A methionine at the very start of the chain marks the site studied here on a DUF2255 family protein from a Chloroflexota bacterium. Around it lie largely hydrophobic strands, their connecting loops and a helical stretch bearing basic side chains. The binder was a nanobody, numbered sequentially along its chain. All structures were computed, and every change in binding described here is a prediction rather than a measurement.

Target sequence, possibly a single domain: MEIETVSRDGVVHRTIIWIVADDRDAHVRSVRGARGRWYRELRDRPEGALILAGNRVPVRGVAASDAASIELVSDLLRAKYGHRSAASTESMLTPETLPTTLRLEPA

Starting nanobody: QVQLQESGGGLVQAGGSLTLSCAVSGLIHSIDVMGWFRQAPGKEREFVAAIILIFGYPYYTDSVKGRFTISRDNAKNTVFLQMNSLKPEDTAVYYCAAITDAAGALIGNPEDYDYWGQGTQVTVSS

In silico complex, binder last:
Amino acid sequence: MEIETVSRDGVVHRTIIWIVADDRDAHVRSVRGARGRWYRELRDRPEGALILAGNRVPVRGVAASDAASIELVSDLLRAKYGHRSAASTESMLTPETLPTTLRLEPA
Amino acid sequence: QVQLQESGGGLVQAGGSLTLSCAVSGLIHSIDVMGWFRQAPGKEREFVAAIILIFGYPYYTDSVKGRFTISRDNAKNTVFLQMNSLKPEDTAVYYCAAITDAAGALIGNPEDYDYWGQGTQVTVSS
């Protein structure tokens, strides 16, 4: 899945990301932590889009870096991706990544 | 690993309605897209409808828009296809399918779906 973000200069970027959801909300986390380009761009300008199976879905990124949200998203990441890529999943669970947890809302 | 099982097919008169169900089990949180495809005898499978599960966004092929509705029940891990105003050309085996990694995938391309059900027959008599 890709996220579309816009730089300060108006350049559009698309980045492959992992996305998790429960019954109510969708969430993302930067594997590169706060240095991740898509994360920084979405924090600066929260209006972005998901590219899902060839369809553009407008979204807005909202901080979800409270302890409960971080724990929920970590559990969802393990459930969705831990089977297929244990090492890559663990890279999403480091202290550097946890505060980059965002909720994605429909725009 | 995901398992999909269709139900709800049958024989119906033209203008009638059916609801297809797709029960989902296994690694259900790994699914990004649920889709319905159909295959008439001697034809290739064709896209009918899909739902992007994250926000519940539905997509339809043109010939079913306004007649078919895809939906989900997360509590029961079930995806539905409500089929109204059925026509004889809707006669086909209907397949439920899932995409677990949507990166680079297209909702209308059956080769991009990782998991498939066994199919349920829908027959619409004139």

In the starting model, the nanobody's CDR1 faced target Met1, Lys80 and His83. CDR2 lay across the strands, and CDR3 reached target Ala53, Gly54 and Arg84. Each variant was made from the running best and compared with it.

## Ala103Leu + Leu106Asp

The predicted effect of Ala103Leu + Leu106Asp, in CDR3, was negative. Ala103 had only grazed target Met1, and Leu106 target Ala53 and Gly54. The variant could not be placed reliably on the target, so neither the added bulk nor the new charge could be singled out. The starting design was retained.

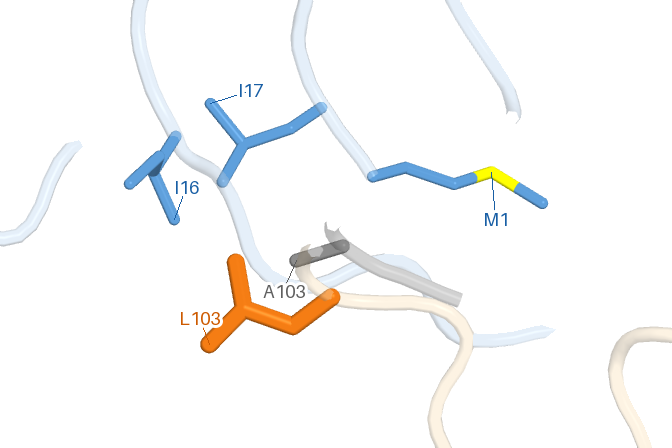
Ala103Leu near target Met1, Ile16 and Ile17, with the old side chain in gray, the new in orange and target residues in blue. Each close-up shows one of several predicted models, with close polar atoms joined by dashes; the text follows the consensus of the predictions, so the two can differ.

## Phe55Met + Tyr57Arg

With Phe55Met + Tyr57Arg in CDR2, the modelled interface deteriorated. Phe55 had nestled among target Ala26, Leu50, Val57, Val59, Leu104 and Pro106, while Tyr57 rested on target Val57. No dependable pose emerged, and the pair was dropped. Exchanging two rings for flexible chains, one of them charged, probably suited this nonpolar patch poorly.

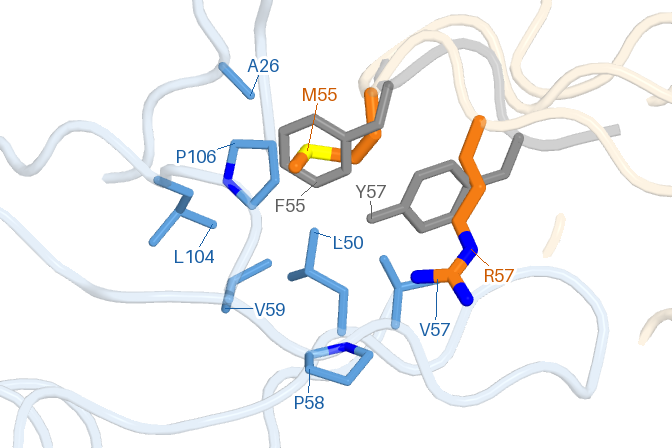
Phe55Met + Tyr57Arg beside target Leu50, Val57, Val59, Leu104 and Pro106.

## Asp32Glu

Asp32Glu, in CDR1, had a positive predicted effect and became the running best. Glutamate preserved both the salt bridge to target Lys80 and the contact with Met1, and it now also packed against the lysine. Nearby, binder Ser30 gained a backbone hydrogen bond to target Arg84. The extra methylene plausibly added nonpolar contact without sacrificing the charge pair.

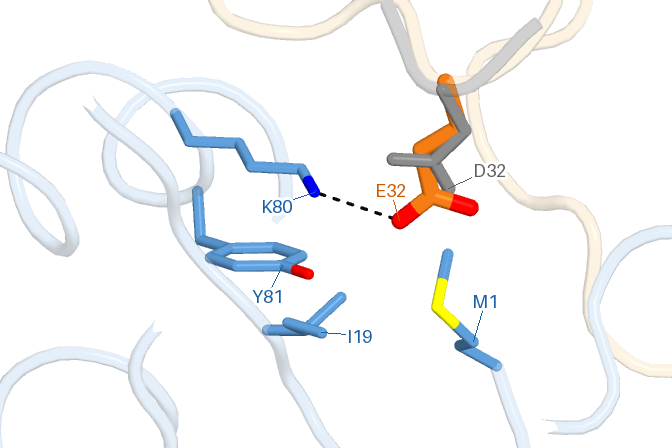
Asp32Glu with target Met1, Ile19, Lys80 and Tyr81.

## Ile52Leu + Ile107Met

The modelled interface improved with Ile52Leu + Ile107Met, and both were carried forward. In CDR2, the new leucine lay against the target's own Leu52, as isoleucine had. In CDR3, Met107 kept the packing and backbone hydrogen bond with target Ala53 and also reached Asn55, although binder Ile54 lost touch with target Met1. Methionine's reach may have helped, but the two contributions could not be separated.

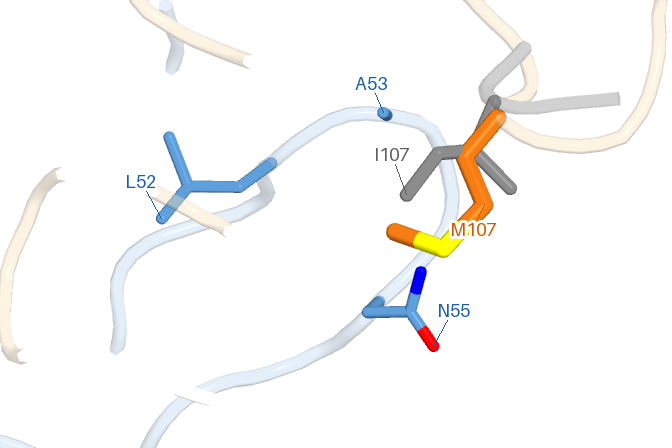
Ile107Met next to target Leu52, Ala53 and Asn55.

## Leu52Lys + Tyr59Phe

Leu52Lys + Tyr59Phe, in CDR2, produced a strongly negative predicted effect and was discarded. The original residues had contacted target Leu52 and Asn55, respectively; the variant had no trustworthy pose. Pressing a charged lysine against a leucine seemed the likelier cause, though removal of the tyrosine hydroxyl could have contributed.

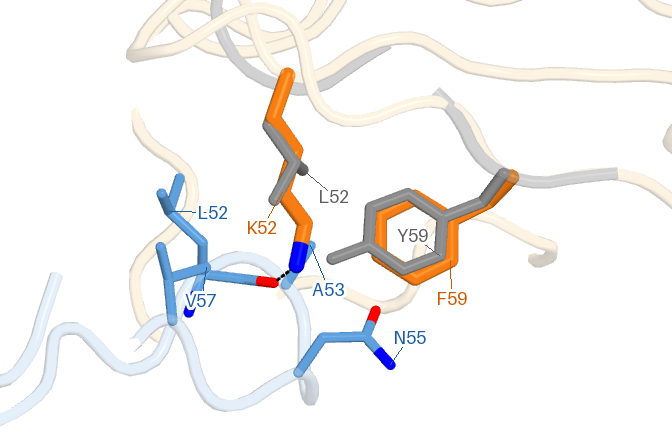
Leu52Lys + Tyr59Phe facing target Leu52, Ala53, Asn55 and Val57.

## Met107Pro

Under Met107Pro, the modelled interface deteriorated sharply. Methionine had touched target Ala53 and Asn55, with a main-chain hydrogen bond to the former, whereas the proline variant could not be positioned with confidence. Proline lacks an amide hydrogen and restricts the backbone, so it may have disrupted this pairing of CDR3 with the target loop. Met107 stayed.

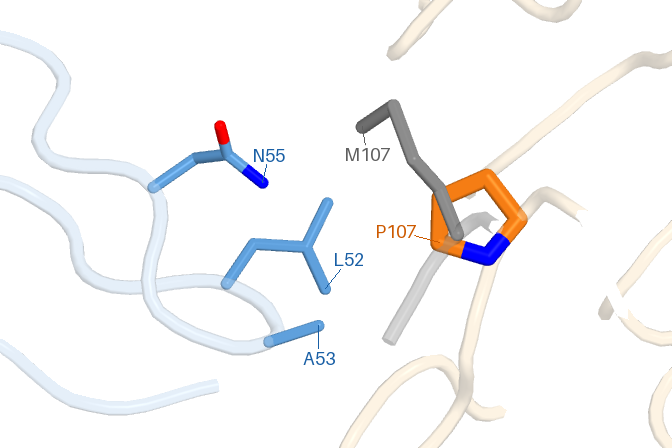
Met107Pro alongside target Leu52, Ala53 and Asn55.

## Ala102Ser + Ala103Leu

For Ala102Ser + Ala103Leu the predicted effect was positive, giving a new running best. Ser102 still touched target Ala53 but lacked the alanine's backbone hydrogen bond to it. Leu103 traded target Met1 for Glu2 and Ile16, a plausible use of its larger nonpolar surface, and binder Ile54 gained target Leu52. Leucine's acceptance here cast suspicion on Leu106Asp in the first variant, although the background had since changed.

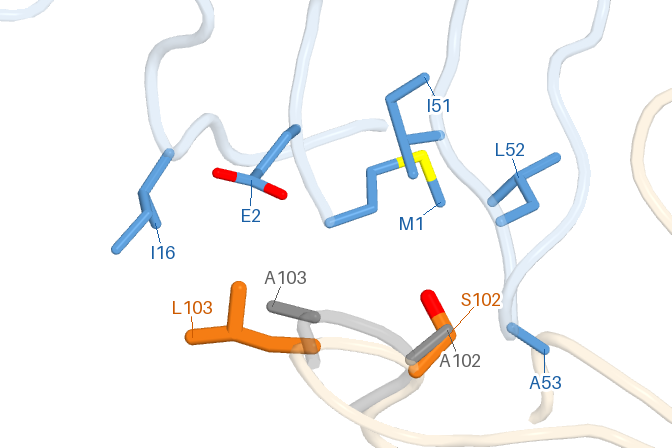
Ala102Ser + Ala103Leu near target Met1, Glu2, Ile16 and Ala53.

## Leu53Ser

The modelled interface improved with Leu53Ser, which was kept. Neither side chain at this CDR2 position made a persistent contact with the target, though neighbouring Phe55 gained one with target Glu105. The small polar residue may have let the loop settle differently, but direct contacts did not explain the result.

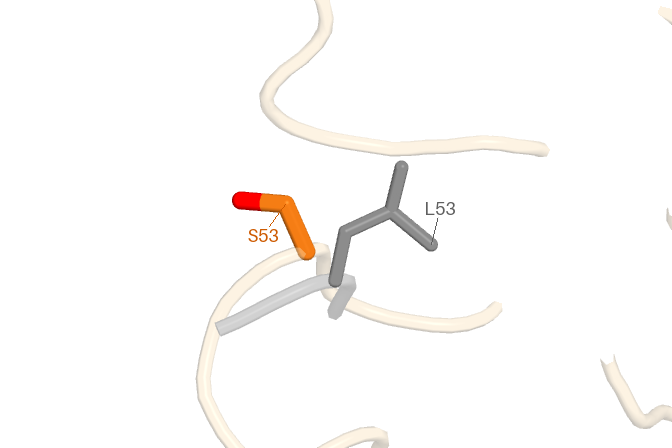
Leu53Ser, with no target residue close enough to be drawn.

## Tyr57Ile

Tyr57Ile left the modelled interface essentially unchanged. Isoleucine leaned on target Val57 as tyrosine had, and binder His29 picked up a contact with target Lys80. In this background, a nonpolar side chain apparently sufficed without a ring. The running best nevertheless retained Tyr57.

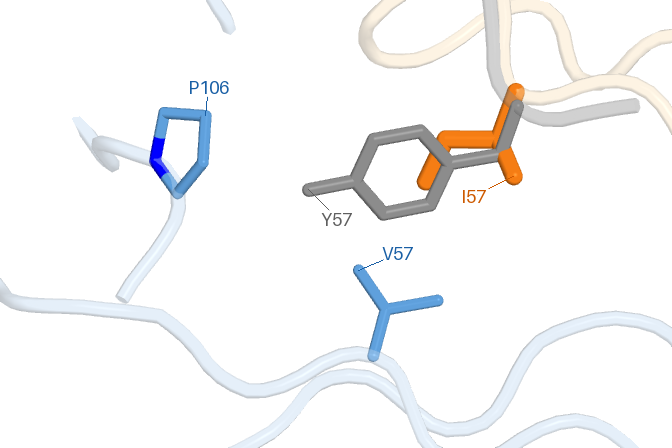
Tyr57Ile beside target Val57 and Pro106.

## Tyr59Arg + Asn109Arg

The predicted effect of Tyr59Arg + Asn109Arg was positive, and both were adopted. Arg59 hydrogen-bonded to target Asn55, where tyrosine had merely packed; position 109, in CDR3, had no lasting contact before or after. Binder Val33 gained target Leu52, and binder Leu52 gained target Asn55. Meanwhile, binder Phe55, Ser102 and Met107 lost packing with target Ala26, Leu52 and Ala53, respectively. The new hydrogen bond was a plausible source of the gain, though it was not isolated.

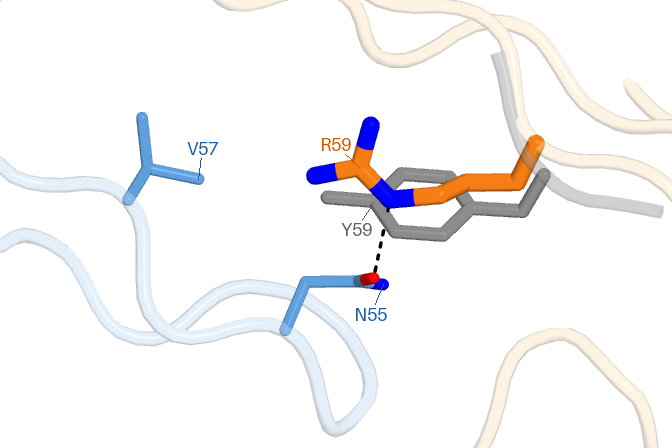
Tyr59Arg with target Asn55 and Val57.

## His29Tyr + Ile54Phe

His29Tyr + Ile54Phe caused the modelled interface to deteriorate and was set aside. In CDR1, histidine had lain on target Ala79 and Lys80, but tyrosine met Asp22 instead. Phe54 kept target Met1, Ile19 and Leu52, yet exchanged Ala26 and Leu50 for Ala21. Binder Glu32, Val33 and Phe55 also lost contacts, suggesting that one or both larger rings disturbed the fit.

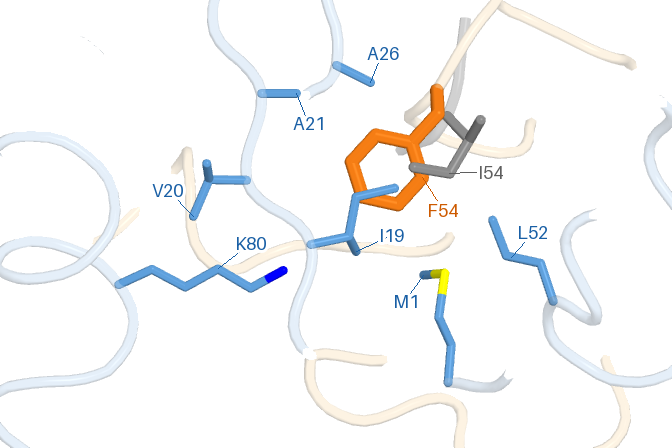
Ile54Phe among target Met1, Ile19, Ala21, Ala26 and Leu52.

## His29Trp + Arg59His

A negative predicted effect followed His29Trp + Arg59His, so neither was kept. Tryptophan reproduced the histidine's contacts with target Ala79 and Lys80. The shorter His59 touched target Asn55 without hydrogen-bonding to it, and the contacts that binder Val33 and Leu52 had gained alongside Arg59 disappeared. This supported a role for the arginine, without excluding a cost from tryptophan.

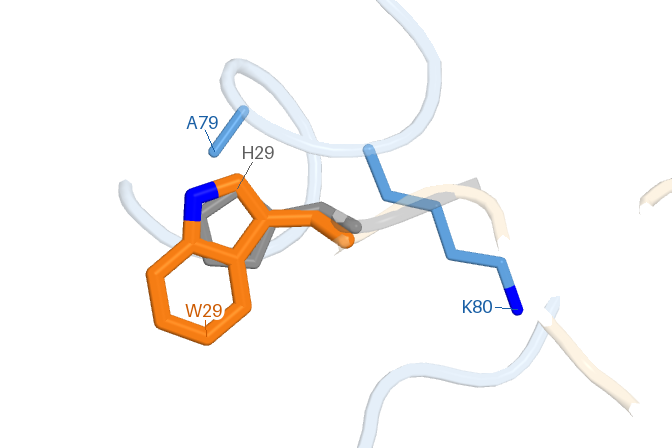
His29Trp against target Ala79 and Lys80.

## Ser30Trp + Met107Tyr

The modelled interface deteriorated with Ser30Trp + Met107Tyr, and the running best stood. Serine had scarcely reached target Lys80 and Arg84; tryptophan hydrogen-bonded to the former's backbone and packed on the latter. Tyr107 kept the backbone bond to target Ala53 and added packing on Asn55. However, binder Leu27, Glu32 and Ile54 lost packing with target His83, Lys80 and Ala26, respectively. The added bulk seemed to win local contacts at the expense of established ones.

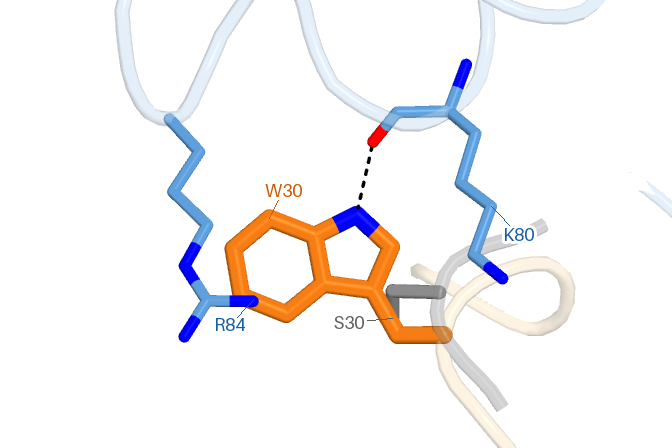
Ser30Trp near target Lys80 and Arg84.

## Leu52Met + Phe55Tyr

Although chemically conservative, Leu52Met + Phe55Tyr had a strongly negative predicted effect and was rejected. Binder Leu52 had contacted target Leu52 and Asn55, and Phe55 had sat among target Asp25, Val57, Val59, Leu104, Glu105 and Pro106. No credible pose remained. The largely nonpolar pocket may have been unable to accommodate a hydroxyl, but methionine could also have been responsible.

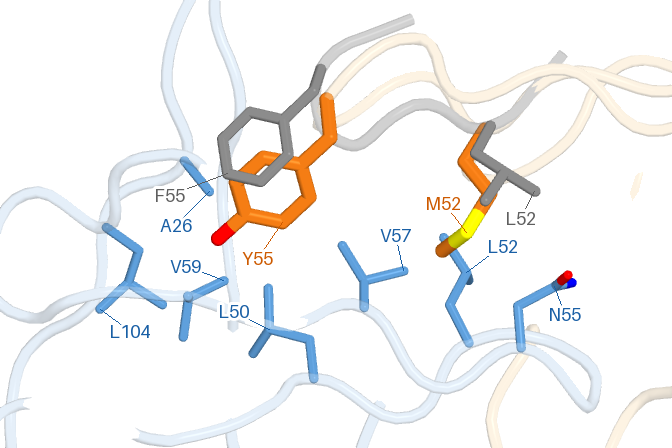
Leu52Met + Phe55Tyr, laid onto the earlier design's pose, near target Leu52, Asn55, Val57, Val59 and Leu104.

## Ile54Leu + Phe55Leu

With Ile54Leu + Phe55Leu, the modelled interface deteriorated markedly, and both were abandoned. Leu55 retained only target Val57 from the ring's broad footprint. Leu54 kept target Met1 and Ile19 and gained Ala21, but lost Ala26, Leu50 and Leu52. CDR1 also shed contacts with the helix, while framework Asn74 gained contact with target Asp23. Hydrophobicity alone was apparently insufficient without the appropriate shape.

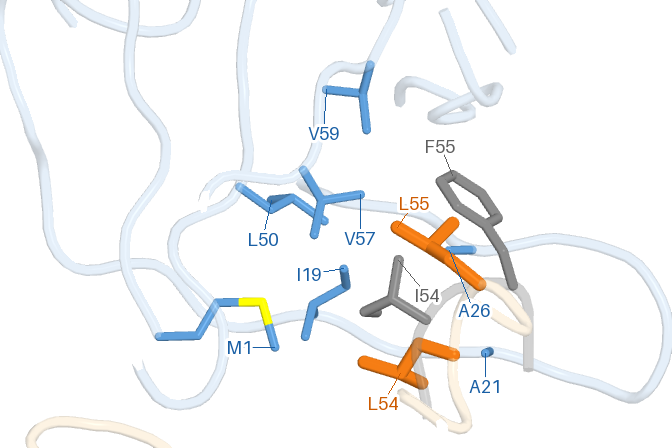
Ile54Leu + Phe55Leu with target Met1, Ile19, Ala26, Leu50 and Val57.

## Leu52Ile + Tyr57Ile

The predicted effect of Leu52Ile + Tyr57Ile was strongly negative. Both positions kept their partners: target Leu52 and Asn55 for the first, Val57 for the second. Elsewhere, binder His29, Val33 and Ile54 lost contacts, while Phe55, Ser102 and Met107 gained some. Because Tyr57Ile had been neutral in an earlier background, the branching of Ile52, or the combination, was the likelier cause. The contacts did not account for so large a decline, and neither replacement was kept.

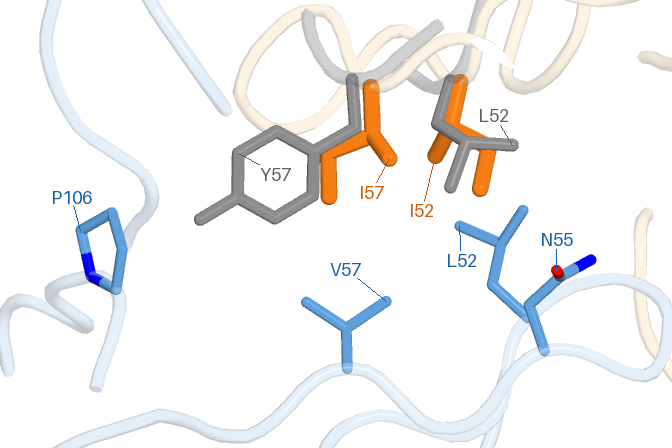
Leu52Ile + Tyr57Ile beside target Leu52, Asn55, Val57 and Pro106.

## The resulting design and the target's preferences

The overall best carried Asp32Glu + Ile52Leu + Leu53Ser + Tyr59Arg + Ala102Ser + Ala103Leu + Ile107Met + Asn109Arg. Its interface was modelled with confidence, and its predicted binding was far better than at the start.

Final nanobody: QVQLQESGGGLVQAGGSLTLSCAVSGLIHSIEVMGWFRQAPGKEREFVAAILSIFGYPRYTDSVKGRFTISRDNAKNTVFLQMNSLKPEDTAVYYCAAITDSLGALMGRPEDYDYWGQGTQVTVSS

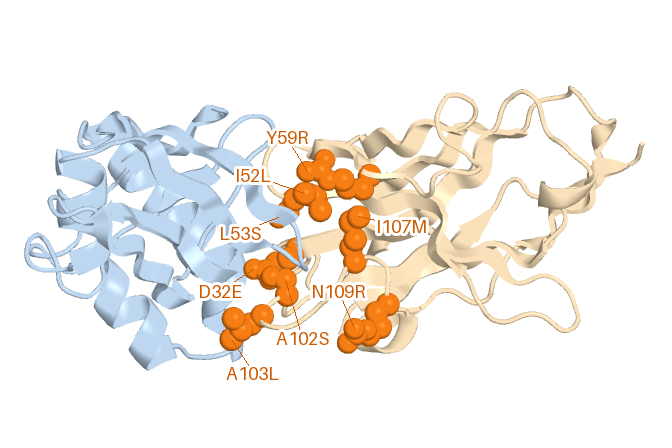
The final complex, with the target in pale blue, the binder in pale orange and side chains that differ from the start as orange spheres.

The predictions favored a closely fitted hydrophobic core in CDR2: Phe55 in the pocket around target Val57, Val59, Leu104 and Pro106; Ile54 spanning target Met1, Ile19, Ala26, Leu50 and Leu52; and leucine at binder position 52 against target Leu52. Binder position 57 accepted tyrosine or, in one background, isoleucine.

Around this core, they favored Glu32 paired with target Lys80, His29 on the adjoining helix surface, and Arg59 hydrogen-bonded to target Asn55. In CDR3, the preferred design placed Leu103 against target Glu2 and Ile16 and bonded the backbones of Ala105 and Met107 to target Gly54 and Ala53. Serine was preferred to leucine at binder position 53, despite having no steady partner.

The models argued against proline at binder position 107. Less conclusively, since these replacements came in pairs, they disfavored charge in the hydrophobic core or at 106, larger rings at 29 and 30, and even conservative departures from Leu52, Ile54 and Phe55.